The target is an Sm domain-containing protein from the TACK group.

Target sequence: MESNRRPLKSLLKNLNNVVQVKLKNDLEYKGRMVQCDSYMNLIMDHATEHRGGELTANYGYIFVRGNNILYITVPNA

Starting nanobody (VHH), numbered sequentially along the chain: QVQLQESGGGLVQPGGSLRLSCAASGFTLSNYNMSWVRQAPGEGREWVSTIYGSDGEIFYADSVEGRFTIARDNVKNTLYLLMDSLKSDDTAVYYCARDLINGGQVLFHYWGQGTQVTVSS

Nothing was measured in the laboratory: every structure and every effect described here was a computational prediction.

## Mutant 1: Gln105 to Phe

The predicted effect of changing Gln105 to Phe, in the binder's CDR3, was a reduction in binding relative to the starting design, which served as the first parent. The mutation exchanged a flexible polar amide for an aromatic ring. Neither molecule could be placed reliably on the target, so no contact accounted for the loss, and the parent was kept.

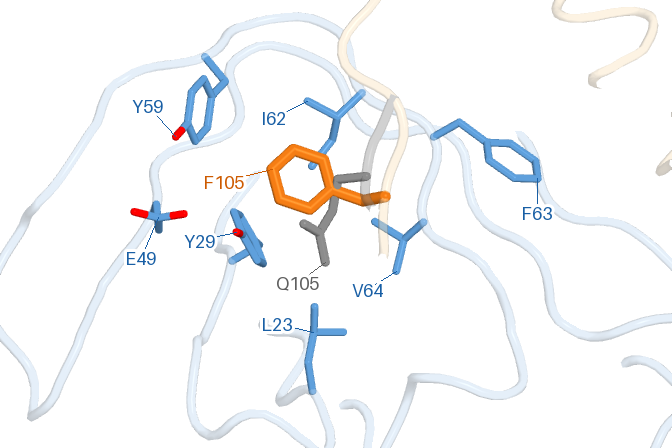
Gln105 to Phe is shown with the old side chain in gray, the new one in orange and target residues, including Leu23, Tyr29 and Val64, in blue. These views use one predicted model apiece and draw its polar contacts as dashes; the text goes by what most predictions agree on, which may be fewer bonds.

## Mutant 2: Glu57 to Asp and Phe59 to Arg

With Glu57 changed to Asp and Phe59 to Arg, both in CDR2, computed affinity for the target went down. One mutation shortened an acidic side chain, and the other put a positive charge in place of a hydrophobic ring. The binding geometry was uncertain before and after, and neither could be blamed individually. Both were dropped.

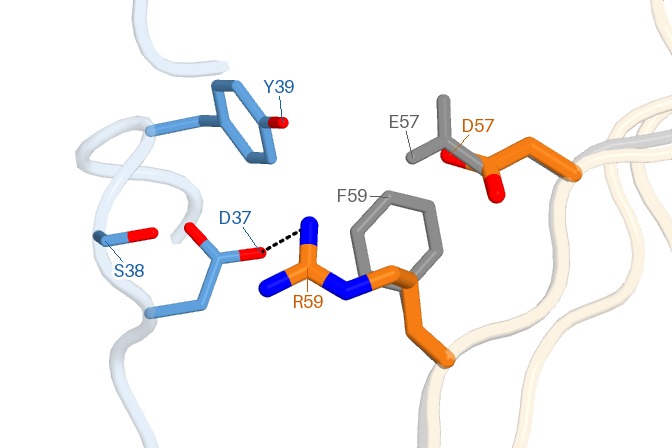
Glu57 to Asp and Phe59 to Arg are shown with target Asp37, Ser38 and Tyr39, the parent being superimposed on the mutant's pose.

## Mutant 3: Phe59 to Arg and Phe108 to Pro

Relative to the parent, Phe59 to Arg combined with Phe108 to Pro made the nanobody a poorer predicted binder. CDR2 and CDR3 each lost an aromatic ring, and proline also removed a backbone NH that could donate a hydrogen bond. Without a dependable model of either complex, the cause remained open. The parent stayed.

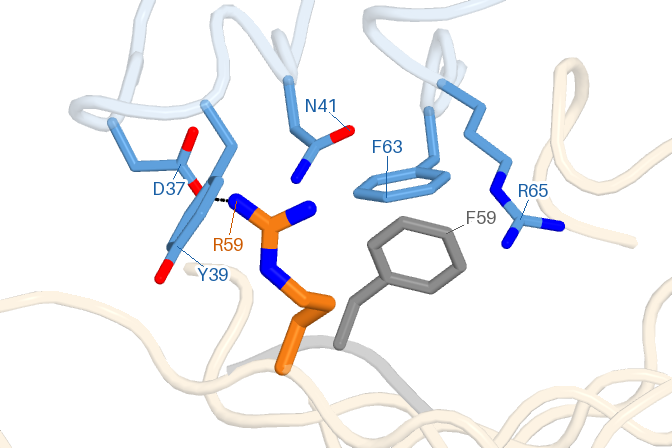
Phe59 to Arg is shown with target residues including Asn41, Phe63 and Arg65.

## Mutant 4: Gln105 to Tyr

Gln105 to Tyr seemed, in the prediction, to hurt binding. Unlike phenylalanine, tyrosine retains some of glutamine's capacity for hydrogen bonding, yet it too fell short of the parent and was discarded. This suggested that a large ring was unwelcome at this CDR3 position, although there were no trustworthy contacts to confirm it.

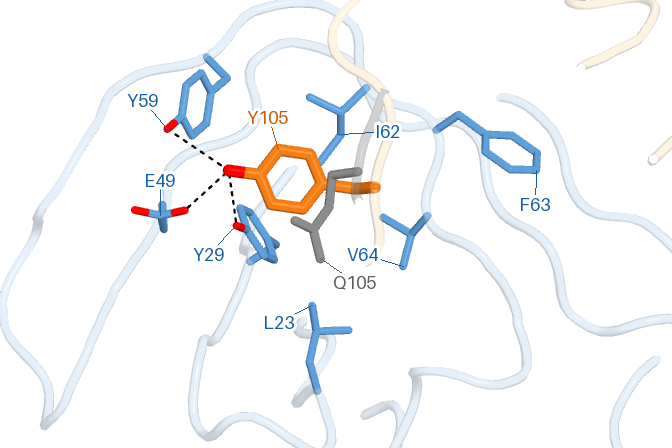
Gln105 to Tyr is shown with target residues including Leu23, Tyr29, Ile62 and Val64.

## Mutant 5: Phe59 to Met and Val106 to Tyr

Engineered into the parent, Phe59 to Met and Val106 to Tyr loosened modelled binding. Methionine kept the CDR2 position hydrophobic but gave up the flat ring, while tyrosine replaced a small branched CDR3 side chain with a much larger one. The placement on the target was still too uncertain to explain the result, and neither mutation was retained.

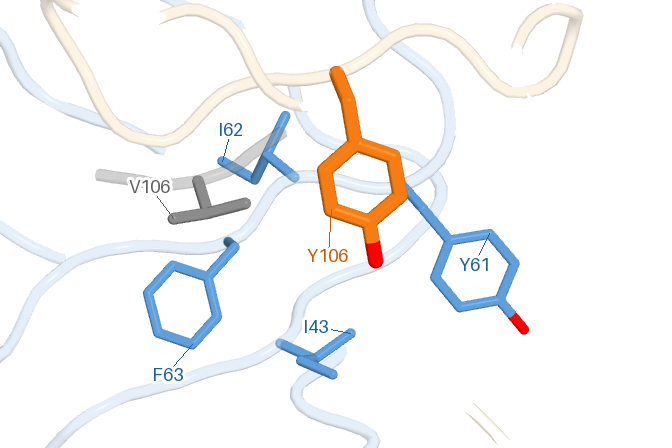
Val106 to Tyr is shown with target Ile43, Tyr61, Ile62 and Phe63, the parent being overlaid on the mutant's pose.

## Mutant 6: Gln105 to Trp and Phe108 to Val

Judged against the parent, the effect of Gln105 to Trp with Phe108 to Val was a reduction in predicted binding. Tryptophan continued the poor showing of aromatic residues at binder position 105, but the ring lost from position 108 in the same loop could equally have been responsible. No reliable binding mode emerged, and the starting design remained the parent.

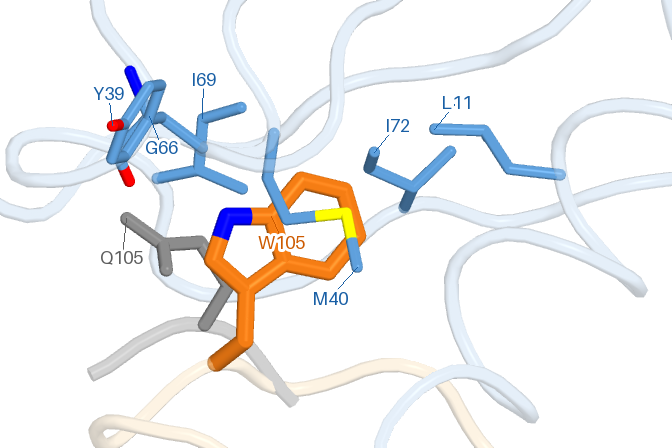
Gln105 to Trp is shown with target residues including Tyr39, Met40 and Ile69, the parent being superimposed on the mutant's pose.

## Mutant 7: Leu107 to Val

When Leu107 was changed to Val in CDR3, predicted affinity rose sharply. The nanobody now took up a well-defined position, with Val107 resting against target Tyr59 and Ile62. On either side of it, binder Val106 and Phe108 formed main-chain hydrogen bonds with target Phe63 and Tyr61, respectively, pairing the loop with a target strand.

Valine is shorter than leucine, and its β-branched side chain favors an extended backbone. It may therefore have both fitted the surface better and supported the strand pairing. This mutant became the parent.

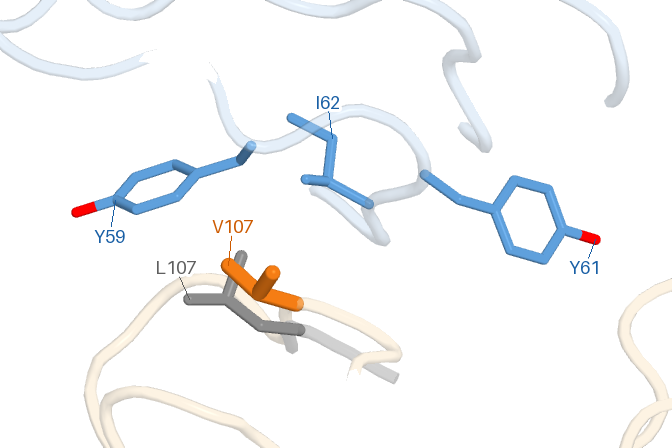
Leu107 to Val is shown with target Tyr59, Tyr61 and Ile62.

## Mutant 8: Tyr52 to Trp and Val107 to Lys

Compared with the new parent, Tyr52 to Trp and Val107 to Lys gave a poorer predicted binder. In CDR2, Trp52 lay against target Phe63 and Arg65, as the tyrosine had. Lys107 still touched target Tyr59 but lost valine's contact with Ile62, and a new hydrogen bond from the backbone of binder Gly104 to target Asn68 did not rescue the design.

A long, charged side chain was plausibly a poor substitute for valine beside an isoleucine, though a cost from the larger ring at position 52 could not be excluded. The pair was set aside.

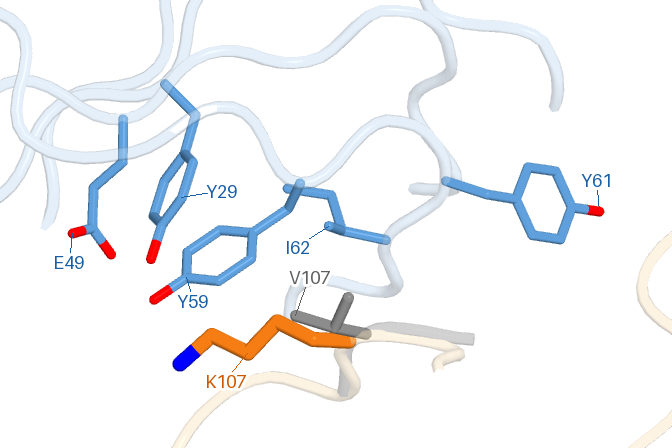
Val107 to Lys is shown with target residues including Glu49, Tyr59 and Ile62.

## Mutant 9: Tyr52 to Arg and Gln105 to Ser

Tyr52 to Arg together with Gln105 to Ser appeared to hurt computed binding severely. In the parent, Tyr52 had met target Phe63 and Arg65, while Gln105 had lain among target Leu23, Tyr29 and Val64 and hydrogen-bonded to Tyr29. The mutant could no longer be positioned with confidence. Arginine may have been repelled by target Arg65, and serine may have been too short to reach glutamine's partners. Neither was carried forward.

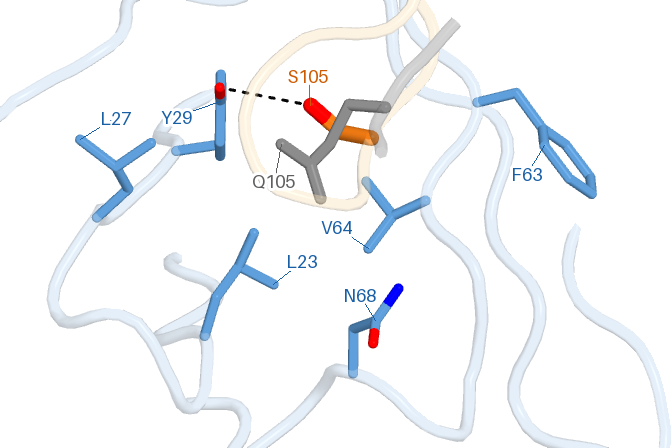
Gln105 to Ser is shown with target residues including Leu23, Tyr29 and Val64.

## Mutant 10: Phe59 to Asp and Gln105 to Leu

Introduced into the parent, Phe59 to Asp and Gln105 to Leu greatly loosened predicted binding, and the complex became ill-defined. Binder Phe59 had covered target Asn41, Phe63 and Arg65. Aspartate might in principle attract that arginine, but it offers little nonpolar surface to a neighboring ring. Leucine, meanwhile, could not reproduce the hydrogen bond from Gln105 to target Tyr29. The two possible costs were not separated, and the parent was kept.

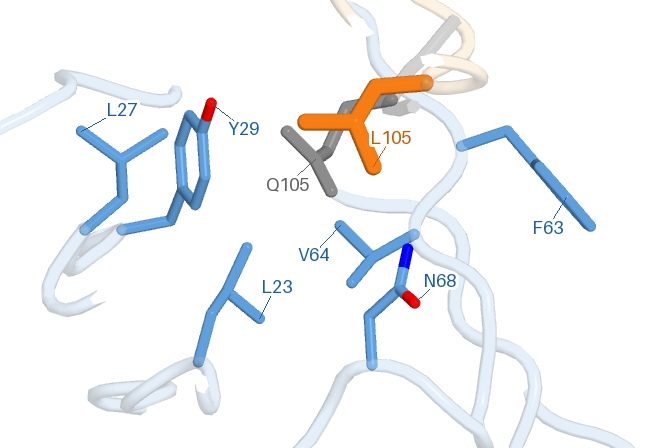
Gln105 to Leu is shown with target residues including Leu23, Tyr29 and Val64, the mutant being overlaid on the parent's pose.

## Mutant 11: Glu57 to Ser

The effect of Glu57 to Ser, judged against the parent, was a large reduction in modelled binding. The CDR2 glutamate had formed a salt bridge with Arg65, in a target loop. Serine still hydrogen-bonded to that arginine, and binder framework residue Trp47 gained a contact with target Gln35. Since this was the only mutation, the result suggested that the charge pairing supplied something a small neutral partner could not. Glu57 was retained.

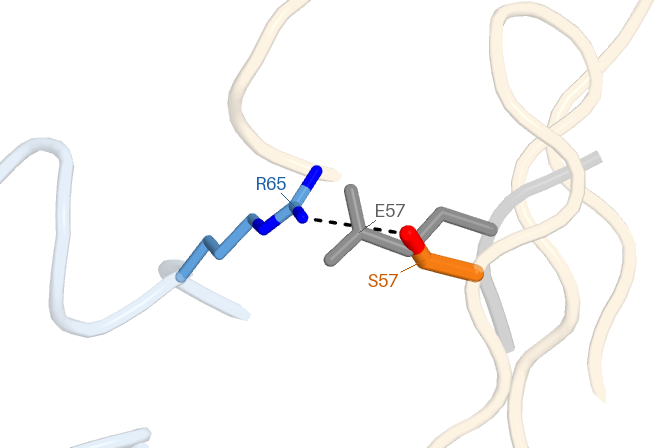
Glu57 to Ser is shown with target Arg65.

## Mutant 12: Val106 to Arg and Phe108 to Trp

With Val106 changed to Arg and Phe108 to Trp, expected affinity fell steeply. These were the CDR3 positions whose backbones paired with the target strand. Val106 had also leaned on target Phe63, and Phe108 had nestled against target Ile43, Tyr61, Ile62 and Phe63.

The mutant had no reliable placement and was rejected. A charge beside this hydrophobic patch, an oversized ring within it, or both may have disrupted the pairing.

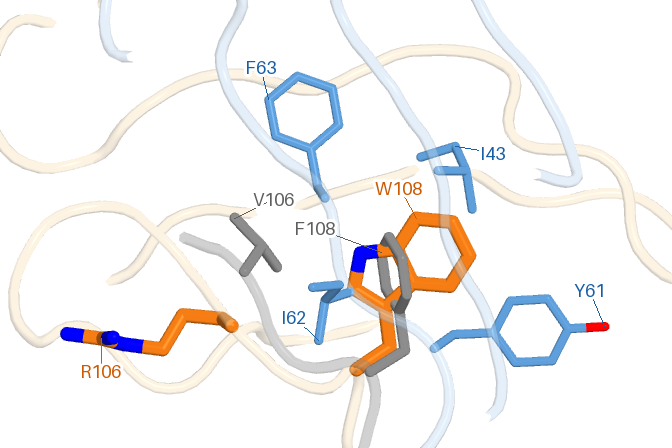
Val106 to Arg and Phe108 to Trp are shown with target Ile43, Tyr61, Ile62 and Phe63.

## Mutant 13: Ile101 to Asn and Val106 to Ile

Relative to the parent, the CDR3 mutations Ile101 to Asn and Val106 to Ile made the nanobody a better predicted binder. Ile101 had only grazed target Tyr59, whereas Asn101 formed a hydrogen bond with it. Ile106, β-branched like valine, preserved both the main-chain bond and the packing with target Phe63.

Exchanging an underused hydrophobic group for a polar partner was a plausible source of the gain, but neither mutation was tested alone. Both passed into the new parent.

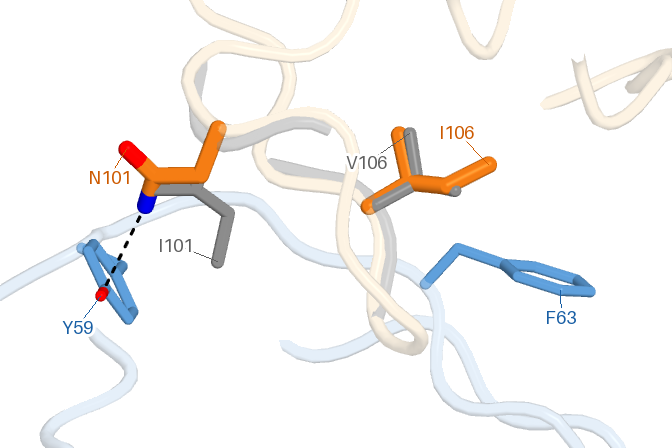
Ile101 to Asn and Val106 to Ile are shown with target Tyr59 and Phe63.

## Mutant 14: Glu57 to Ser and Phe59 to Tyr

Glu57 to Ser accompanied by Phe59 to Tyr seemed to matter little for predicted binding. As in mutant 11, the salt bridge to target Arg65 gave way to a hydrogen bond. The binder's new Tyr59 kept the ring contacts with target Asn41, Phe63 and Arg65 and added its own hydrogen bond to Arg65.

That extra bond may have offset the missing charge. However, the parent had also changed in CDR3 since mutant 11 and might have become more tolerant. With no clear gain, the pair was not adopted.

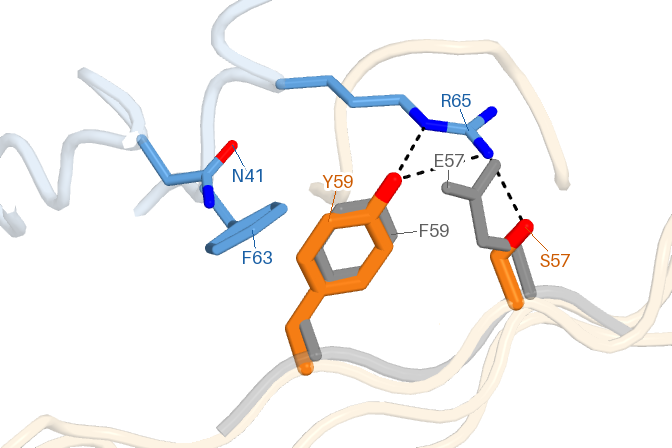
Glu57 to Ser and Phe59 to Tyr are shown with target Asn41, Phe63 and Arg65.

## Mutant 15: Gln105 to Val and Ile106 to Val

Built into the parent, Gln105 to Val and Ile106 to Val tightened computed binding. Val105 gave up the hydrogen bond to target Tyr29 and the contact with Leu23, but stayed against Tyr29 and Val64 and newly reached Ile62. Binder position 106 returned to its original residue with the same interactions with target Phe63.

The glutamine's hydrogen bond was thus dispensable in this setting. Three consecutive valines probably suited an extended segment lying on a nonpolar surface, although the share of each mutation was not isolated. This mutant became the parent.

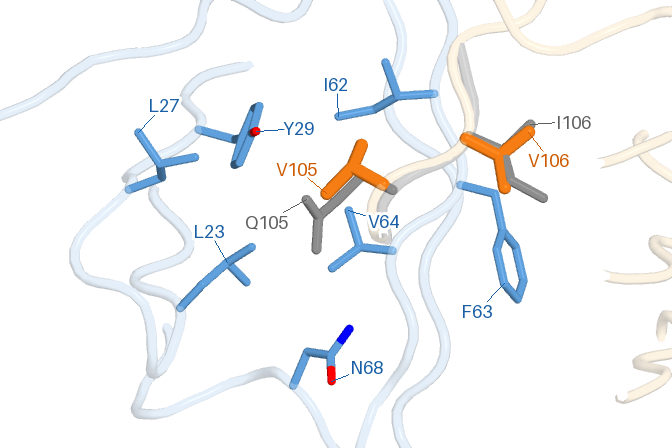
Gln105 to Val and Ile106 to Val are shown with target residues including Tyr29, Ile62, Phe63 and Val64.

## Mutant 16: Asn101 to Met and Phe108 to Thr

Against this parent, the effect of Asn101 to Met with Phe108 to Thr was a large reduction in predicted binding, and the binding mode became uncertain. Methionine was ill-equipped to replace asparagine's hydrogen bond to target Tyr59. Threonine, although comfortable in a strand, was probably too small to cover the patch around target Ile43 and Phe63 as Phe108 had. Either loss could have contributed, and both mutations were discarded.

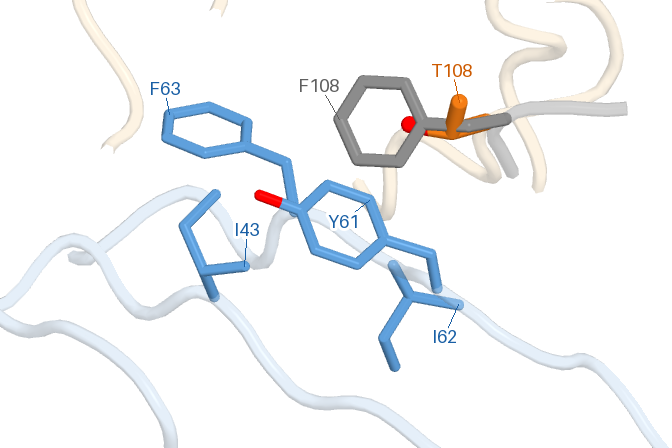
Phe108 to Thr is shown with target Ile43, Tyr61, Ile62 and Phe63.

## The best design and what the target favored

Mutant 15 was the best design overall, with a confidently modelled interface and far better predicted binding than the start. Its net mutations were Ile101 to Asn, Gln105 to Val and Leu107 to Val.

Final sequence: QVQLQESGGGLVQPGGSLRLSCAASGFTLSNYNMSWVRQAPGEGREWVSTIYGSDGEIFYADSVEGRFTIARDNVKNTLYLLMDSLKSDDTAVYYCARDLNNGGVVVFHYWGQGTQVTVSS

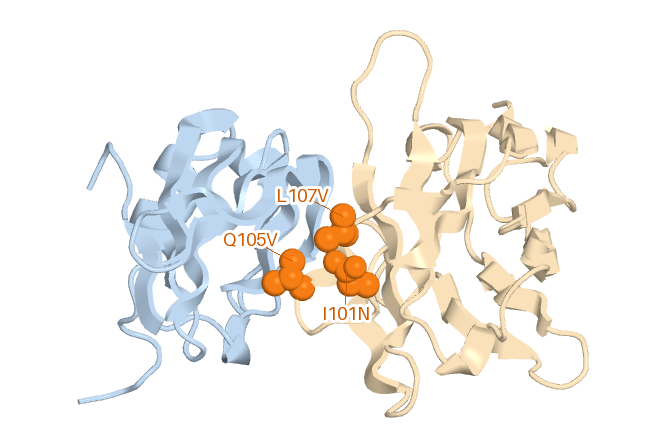
The final complex is shown with the target in pale blue, the binder in pale orange and the side chains that differ from the start as orange spheres.

Above all, the predictions favored a CDR3 that paired with the target strand at Tyr61 and Phe63. This meant compact, β-branched hydrophobic residues at binder positions 105 to 107, followed by phenylalanine at 108, with Val107 the best-supported single choice. Binder Leu100 and Asn101 supplied packing and a hydrogen bond to target Tyr59.

In CDR2, they favored aromatic rings at positions 52 and 59 against target Phe63 and Arg65, with Glu57 balancing the arginine's charge. Serine at 57 was tolerated only in a later parent and alongside tyrosine at binder position 59.

The framework also made contacts, though none was tested by mutation. Binder Val37, Arg45, Trp47 and Trp111 met target Tyr61, and Arg45 formed a salt bridge with target Asp45. Binder Asp62 lay near the like-charged target Asp37, a possible liability.

The predictions argued most directly against leucine at binder position 107, an uncompensated loss of the acid at 57 and, in the starting design, aromatic rings at 105. On the weaker evidence of double mutants, they also disfavored charged residues at 52, 59, 106 or 107, and every replacement tried for Phe108.